Side-chain swaps in a nanobody against a bacterial DUF3052 domain-containing protein

The target, a bacterial DUF3052 domain-containing protein: MTSGYSGTPLAKKLGYKPAMRAAVLGAPNDYKNWLEPLPDGVEFGVDDPELVHIFATERAVLETAMTHWRGALRSDGMVWVSWPKKASKVPTDITEDVIREVCLPLGFVDVKVCAVSNVWSGLKLVVRKELR

The starting binder, a nanobody: DVQLVESGGGLVQPGGSLRLSCAASGFTFSDYDVGWFRQAPGKEREFIGAIIIIGNLTYYAYSEKGRFTISRDNSKNTLYLQMNSLRPEDTAVYYCAAAEGFSFSGESIDYWGQGTLVTVSS

The site centres on the target's strand from Ala22 to Leu25 and the loop after it. Around these lie a helix bearing Thr64, Ala65, His68 and Trp69, another bearing Tyr31 and Lys32, and a loop bearing Phe44. The nanobody meets this surface with its CDR2 and CDR3 loops and part of its framework. Numbering runs sequentially along each chain and follows no antibody scheme.

All structures and outcomes here are computed, so real binding may differ. Each mutant is compared with the working design, the best one so far.

Q: Is the mutant with binder Ser103 to Gln predicted to bind better than the starting design, worse, or the same?

A: Far better. In CDR3, serine touches target Ala23 and hydrogen-bonds to the backbone of Val24. Glutamine keeps Ala23, reaches Trp69, and bonds instead to the target backbone at Gly45 and Val46. Binder Ser105 and Ser108 gain hydrogen bonds to the target, while Phe104 loses its bond to Val24, so the longer side chain seems to reseat the loop. We keep Gln103.

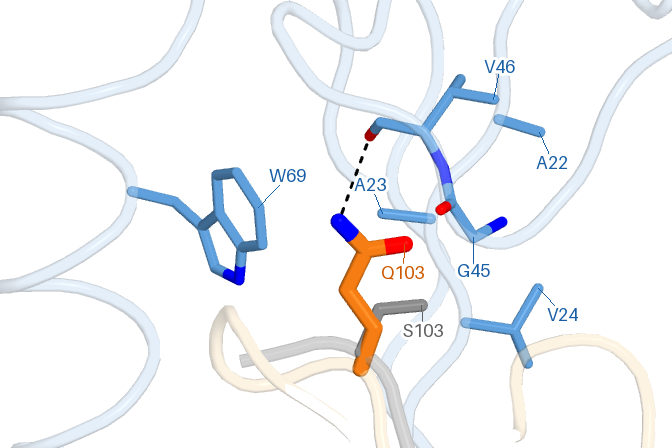
Ser103 to Gln near target Ala23, Val24, Gly45, Val46 and Trp69, with the old side chain gray, the new one orange and the target blue. Dashes in these pictures mark polar contacts in a single prediction; some don't hold up in repeat predictions, and the text doesn't count them.

Q: Does binder Leu57 to Trp improve predicted binding over the working design?

A: No, it declines sharply. This CDR2 leucine rests against Val61 and Thr64 on a target helix. With tryptophan, the nanobody cannot be placed reliably, perhaps because the double ring is too bulky there. Leu57 stays.

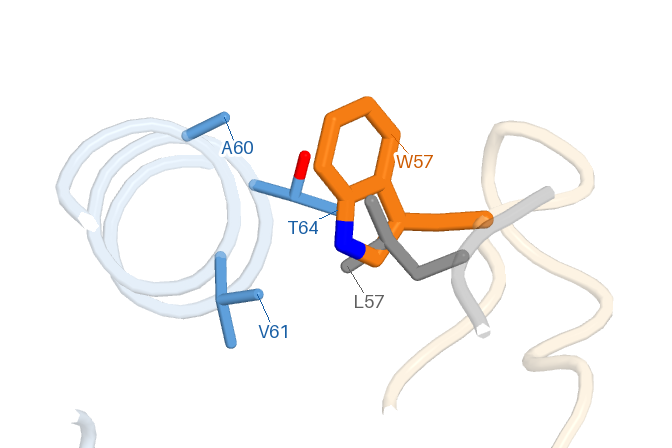
Leu57 to Trp beside target Ala60, Val61 and Thr64.

Q: Would you class binder Gly101 to Ala as affinity-enhancing, affinity-reducing or neutral?

A: Affinity-enhancing, by prediction. Both residues only graze target His68 and Trp69, so direct contact does not explain the gain. Binder Phe102 trades target Leu25 for Trp69, binder Ile52 takes up Leu25, and binder Ile54 leaves His68. Binder Glu100 also nears the like-charged target Asp47. Alanine may help by making CDR3 less flexible, and we carry it forward.

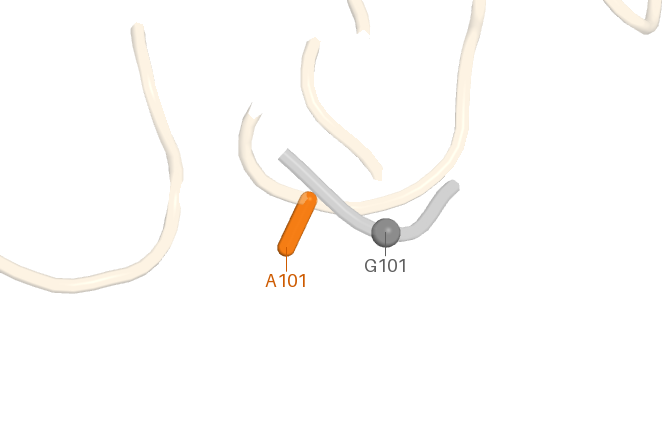
Gly101 to Ala, with no target residue near enough to be drawn.

Q: Which better describes the mutant with binder Phe102 to Tyr, a stronger predicted binder or a weaker one?

A: A much weaker one. Either ring at this CDR3 position lies against target Thr64, Ala65, His68 and Trp69. Elsewhere, binder Ile52 loses target Leu25 and binder Glu107 loses target Val24. The ring's unchanged partners explain little, though partly burying a hydroxyl may be costly. Phe102 stays.

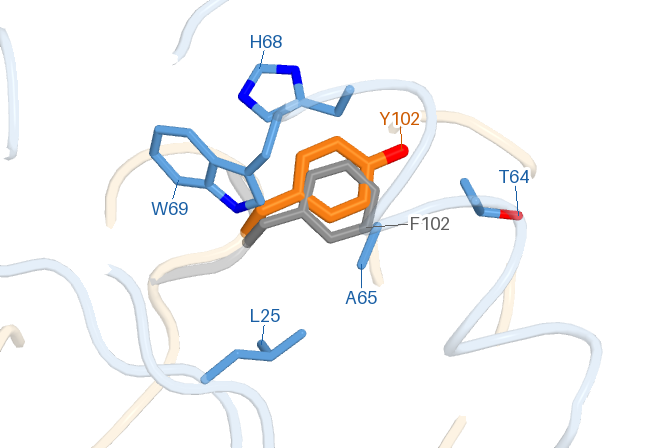
Phe102 to Tyr among target Leu25, Thr64, Ala65, His68 and Trp69.

Q: With binder Phe102 to Glu, is modelled binding better, worse or the same?

A: Far worse. The ring that covers the target helix is gone, and no dependable bound arrangement emerges. A carboxylate is expensive to take out of water and probably suits this patch poorly. We set it aside.

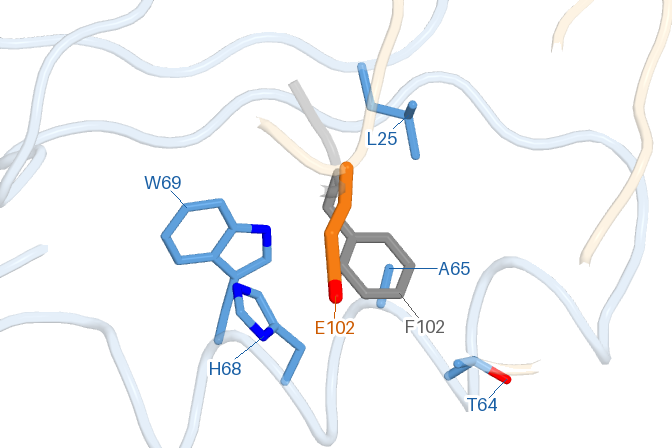
Phe102 to Glu, overlaid on the working design's pose, with target Leu25, Thr64, Ala65, His68 and Trp69.

Q: Does binder Ser105 to Tyr improve on the working design?

A: Yes, predicted binding improves. This CDR3 serine touches target Val24 and Leu25 and hydrogen-bonds to the backbone of Ala27. Tyrosine gives up that bond and Leu25, but spreads across target Val24, Ala27, Tyr31 and Phe44. Binder Glu107 also gains a salt bridge to target Lys32. Covering this largely nonpolar patch plausibly outweighs the lost bond. Tyr105 joins the working design.

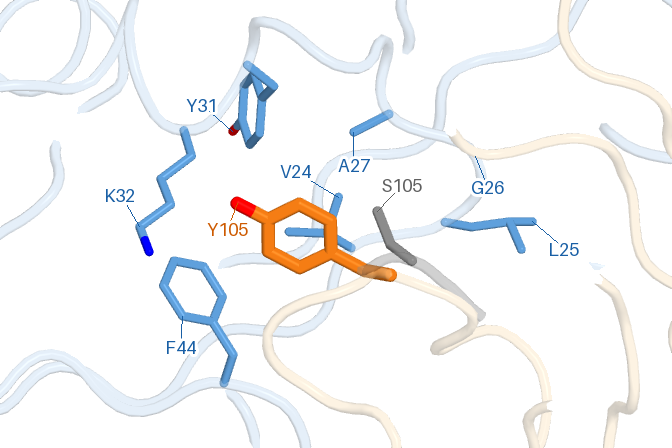
Ser105 to Tyr with target Val24, Leu25, Ala27, Tyr31, Lys32 and Phe44.

Q: Is binder Tyr59 to Phe expected to be affinity-enhancing, affinity-reducing or neutral?

A: About neutral. The CDR2 tyrosine contacts target Gly26, Phe55 and Val61, hydrogen-bonding to the backbone at Gly26 and Phe55. Phenylalanine lacks the hydroxyl and settles against target Leu25 and Gly26, while binder Glu100 is no longer close to target Asp47. These changes may offset one another. We retain Tyr59.

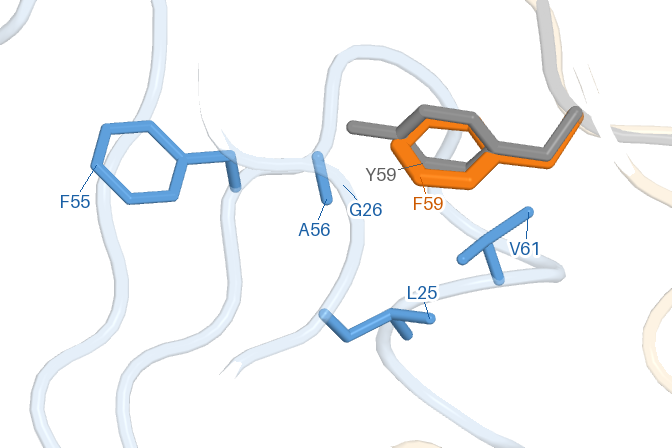
Tyr59 to Phe beside target Leu25, Gly26, Phe55 and Val61.

Q: Does binder Phe102 to Asn make a stronger predicted binder or a weaker one?

A: A far weaker one, with no trustworthy placement on the target. A short polar amide presumably cannot replace the ring's broad contact with the target helix around His68. The working design is unchanged.

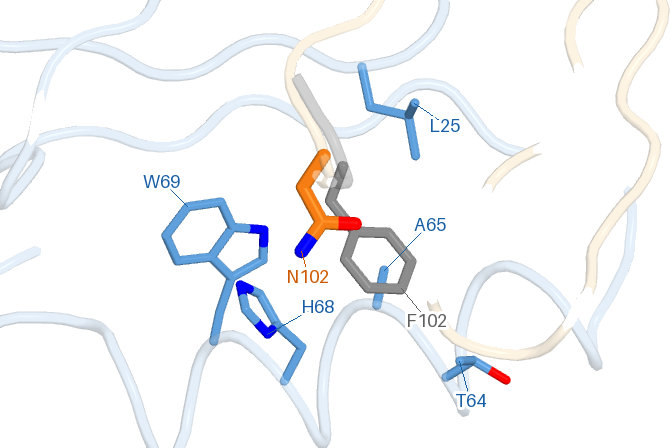
Phe102 to Asn, overlaid on the working design's pose, with target Leu25, Thor64, Ala65, His68 and Trp69.

Q: Is computed binding better, worse or the same with binder Ser108 to Met?

A: Far worse. This CDR3 serine touches target Phe44, and methionine extends to Ala23, Val24 and Gly45 as well. But in CDR2, Ile52 loses target Leu25, and Tyr59 no longer rests on target Phe55 and Val61. The longer side chain may win local contact by shifting the rest of the binder. Ser108 stays.

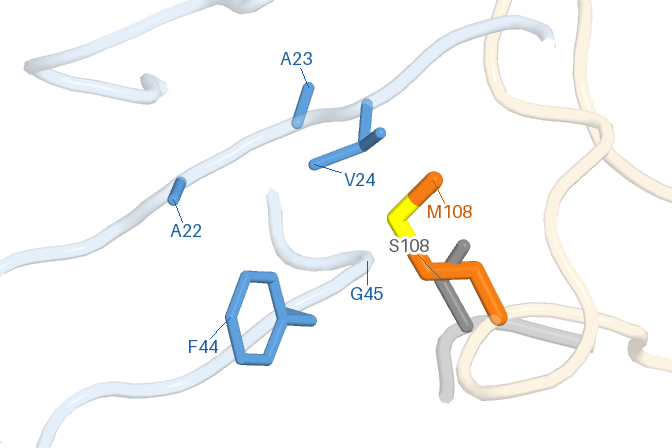
Ser108 to Met near target Ala23, Val24, Phe44 and Gly45.

Q: Does predicted binding improve with binder Phe104 to Val?

A: No, it falls steeply. Phe104, in CDR3, makes a backbone-to-backbone hydrogen bond with target Gly26. Valine has the same backbone groups, yet the mutant's position on the target is uncertain. That bond alone does not explain the result, and the ring may help shape the loop. We keep Phe104.

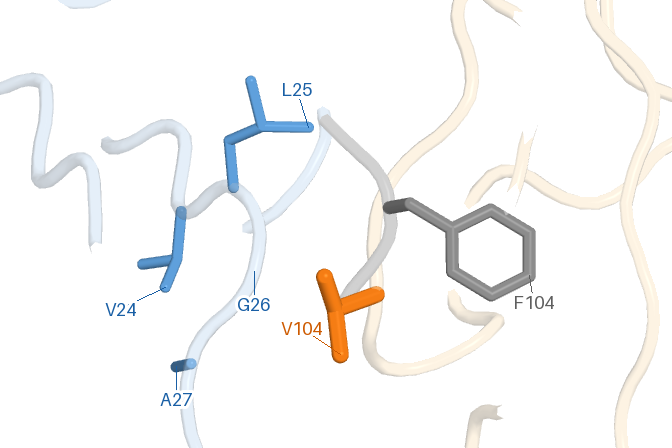
Phe104 to Val beside target Val24, Leu25, Gly26 and Ala27.

Q: How would you class binder Phe104 to Tyr: affinity-enhancing, affinity-reducing or neutral?

A: Strongly affinity-reducing, in the prediction. No reliable complex emerges, so we cannot say what becomes of the bond to target Gly26. Taken with valine, this suggests a need for phenylalanine's particular shape and nonpolar tip. The swap is dropped.

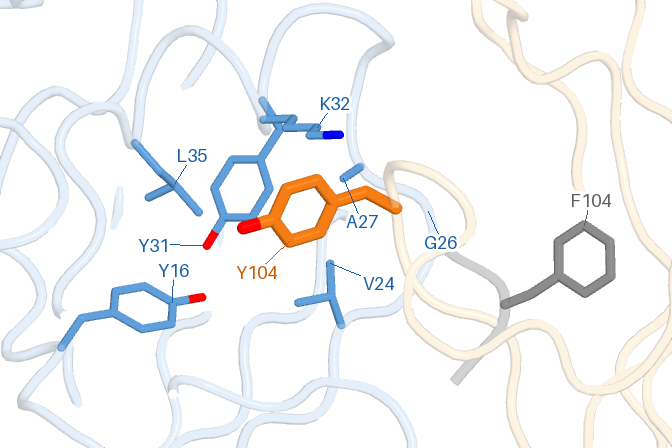
Phe104 to Tyr, overlaid on the working design's pose, with target Tyr16, Val24, Gly26, Tyr31 and Leu35.

Q: With binder Phe102 to Trp, should we expect a stronger binder or a weaker one?

A: A much weaker one is predicted. Tryptophan keeps phenylalanine's helix partners and adds target Leu25. However, binder Leu57 loses target Ala60, and binder Gln103 leaves target Trp69 to touch and hydrogen-bond with Gly45. The larger ring may be displacing its neighbours. Phe102 stays.

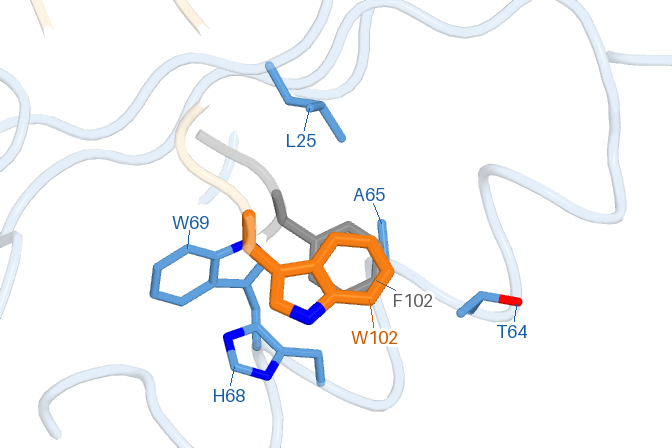
Phe102 to Trp among target Leu25, Thr64, Ala65, His68 and Trp69.

Q: Is the mutant with binder Tyr105 to Trp better, worse or the same in modelled binding?

A: About the same. Tryptophan covers the patch that tyrosine does and adds target Lys32. Binder Ile54 gains target His68 and binder Gln103 bonds to target Gly45, while binder Ile52 and Glu107 lose target Leu25 and Phe44, respectively. There appears to be room for either ring. We retain Tyr105.

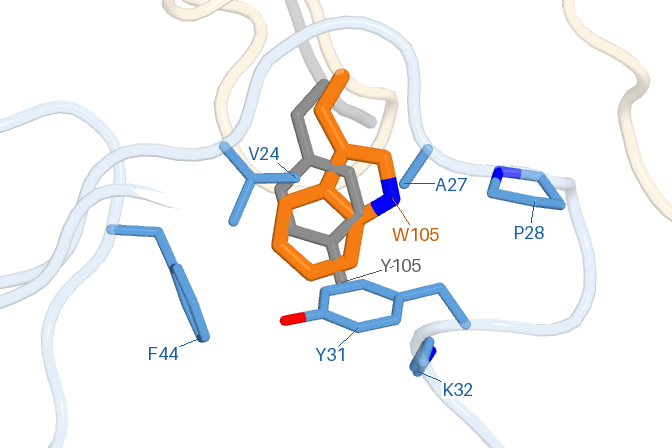
Tyr105 to Trp with target Val24, Ala27, Tyr31, Lys32 and Phe44.

Q: Does binder Phe102 to Gly improve predicted binding?

A: No, it declines greatly, and no convincing docked arrangement is found. Glycine offers no side chain to the target helix and probably loosens CDR3 too. We leave it behind.

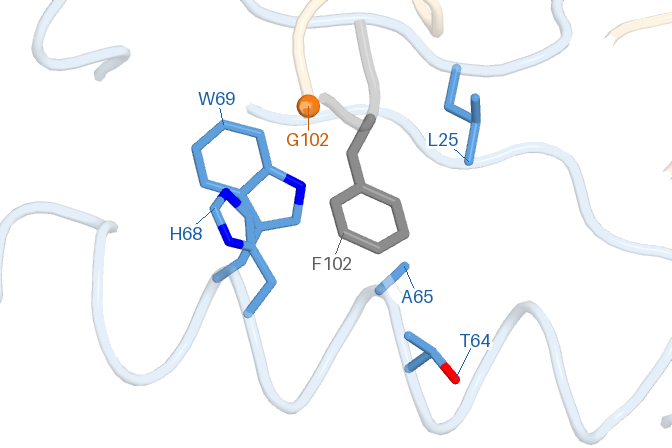
Phe102 to Gly, overlaid on the working design's pose, with target Leu25, Thor64, Ala65, His68 and Trp69.

Q: Is binder Phe102 to Val predicted to enhance affinity, reduce it or leave it alone?

A: To reduce it greatly, with the binding geometry left unresolved. Valine is nonpolar, but likely too short to span the target helix from Thr64 to Trp69 as the ring does. We keep Phe102.

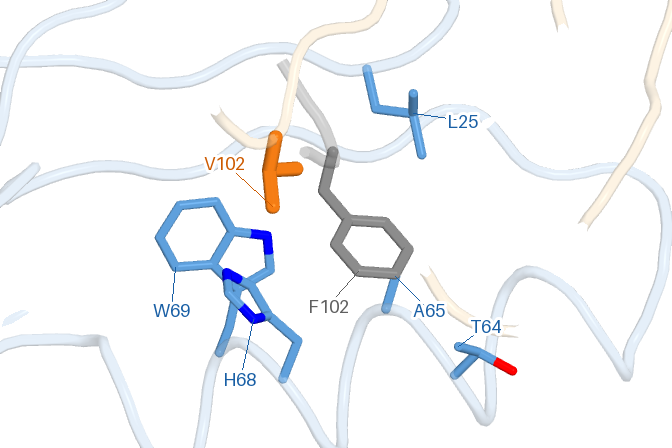
Phe102 to Val, overlaid on the working design's pose, with target Leu25, Thor64, Ala65, His68 and Trp69.

The best design overall combines Ser103 to Gln, Gly101 to Ala and Ser105 to Tyr. It is predicted to bind far better than the start, and its interface is modelled with confidence.

Its sequence: DVQLVESGGGLVQPGGSLRLSCAASGFTFSDYDVGWFRQAPGKEREFIGAIIIIGNLTYYAYSEKGRFTISRDNSKNTLYLQMNSLRPEDTAVYYCAAAEAFQFYGESIDYWGQGTLVTVSS

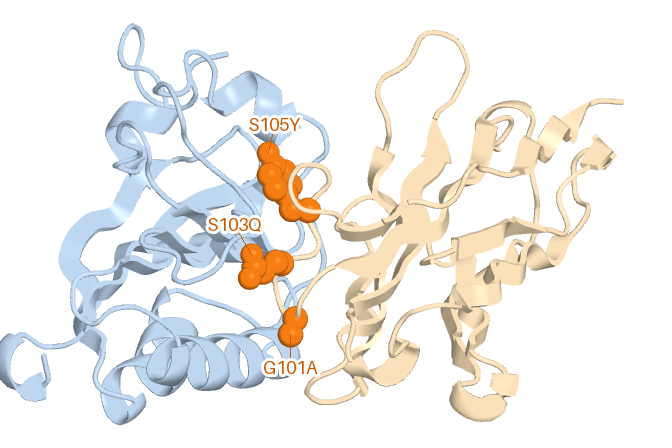
The final complex, with the target pale blue, the binder pale orange and the side chains that differ from the start as orange spheres.

What does this target want from a binder? The predictions favor a CDR3 that covers both the target's His68 helix and its Tyr31 and Phe44 patch. On the binder, that means phenylalanine at 102 for the helix and a large aromatic, tyrosine or tryptophan, at 105 for the patch. They also favor alanine over glycine at 101, phenylalanine at 104, and glutamine at 103, which in the final design lies against target Ala23 and Trp69. In CDR2, leucine suits position 57, and either tyrosine or phenylalanine serves at 59.

The predictions argue against the extra bulk of tryptophan at binder position 57 or methionine at 108, and against every replacement tried for Phe102 and Phe104, even tyrosine. A swap that touches more of the target can still fare worse, so judge it by what happens across the whole interface.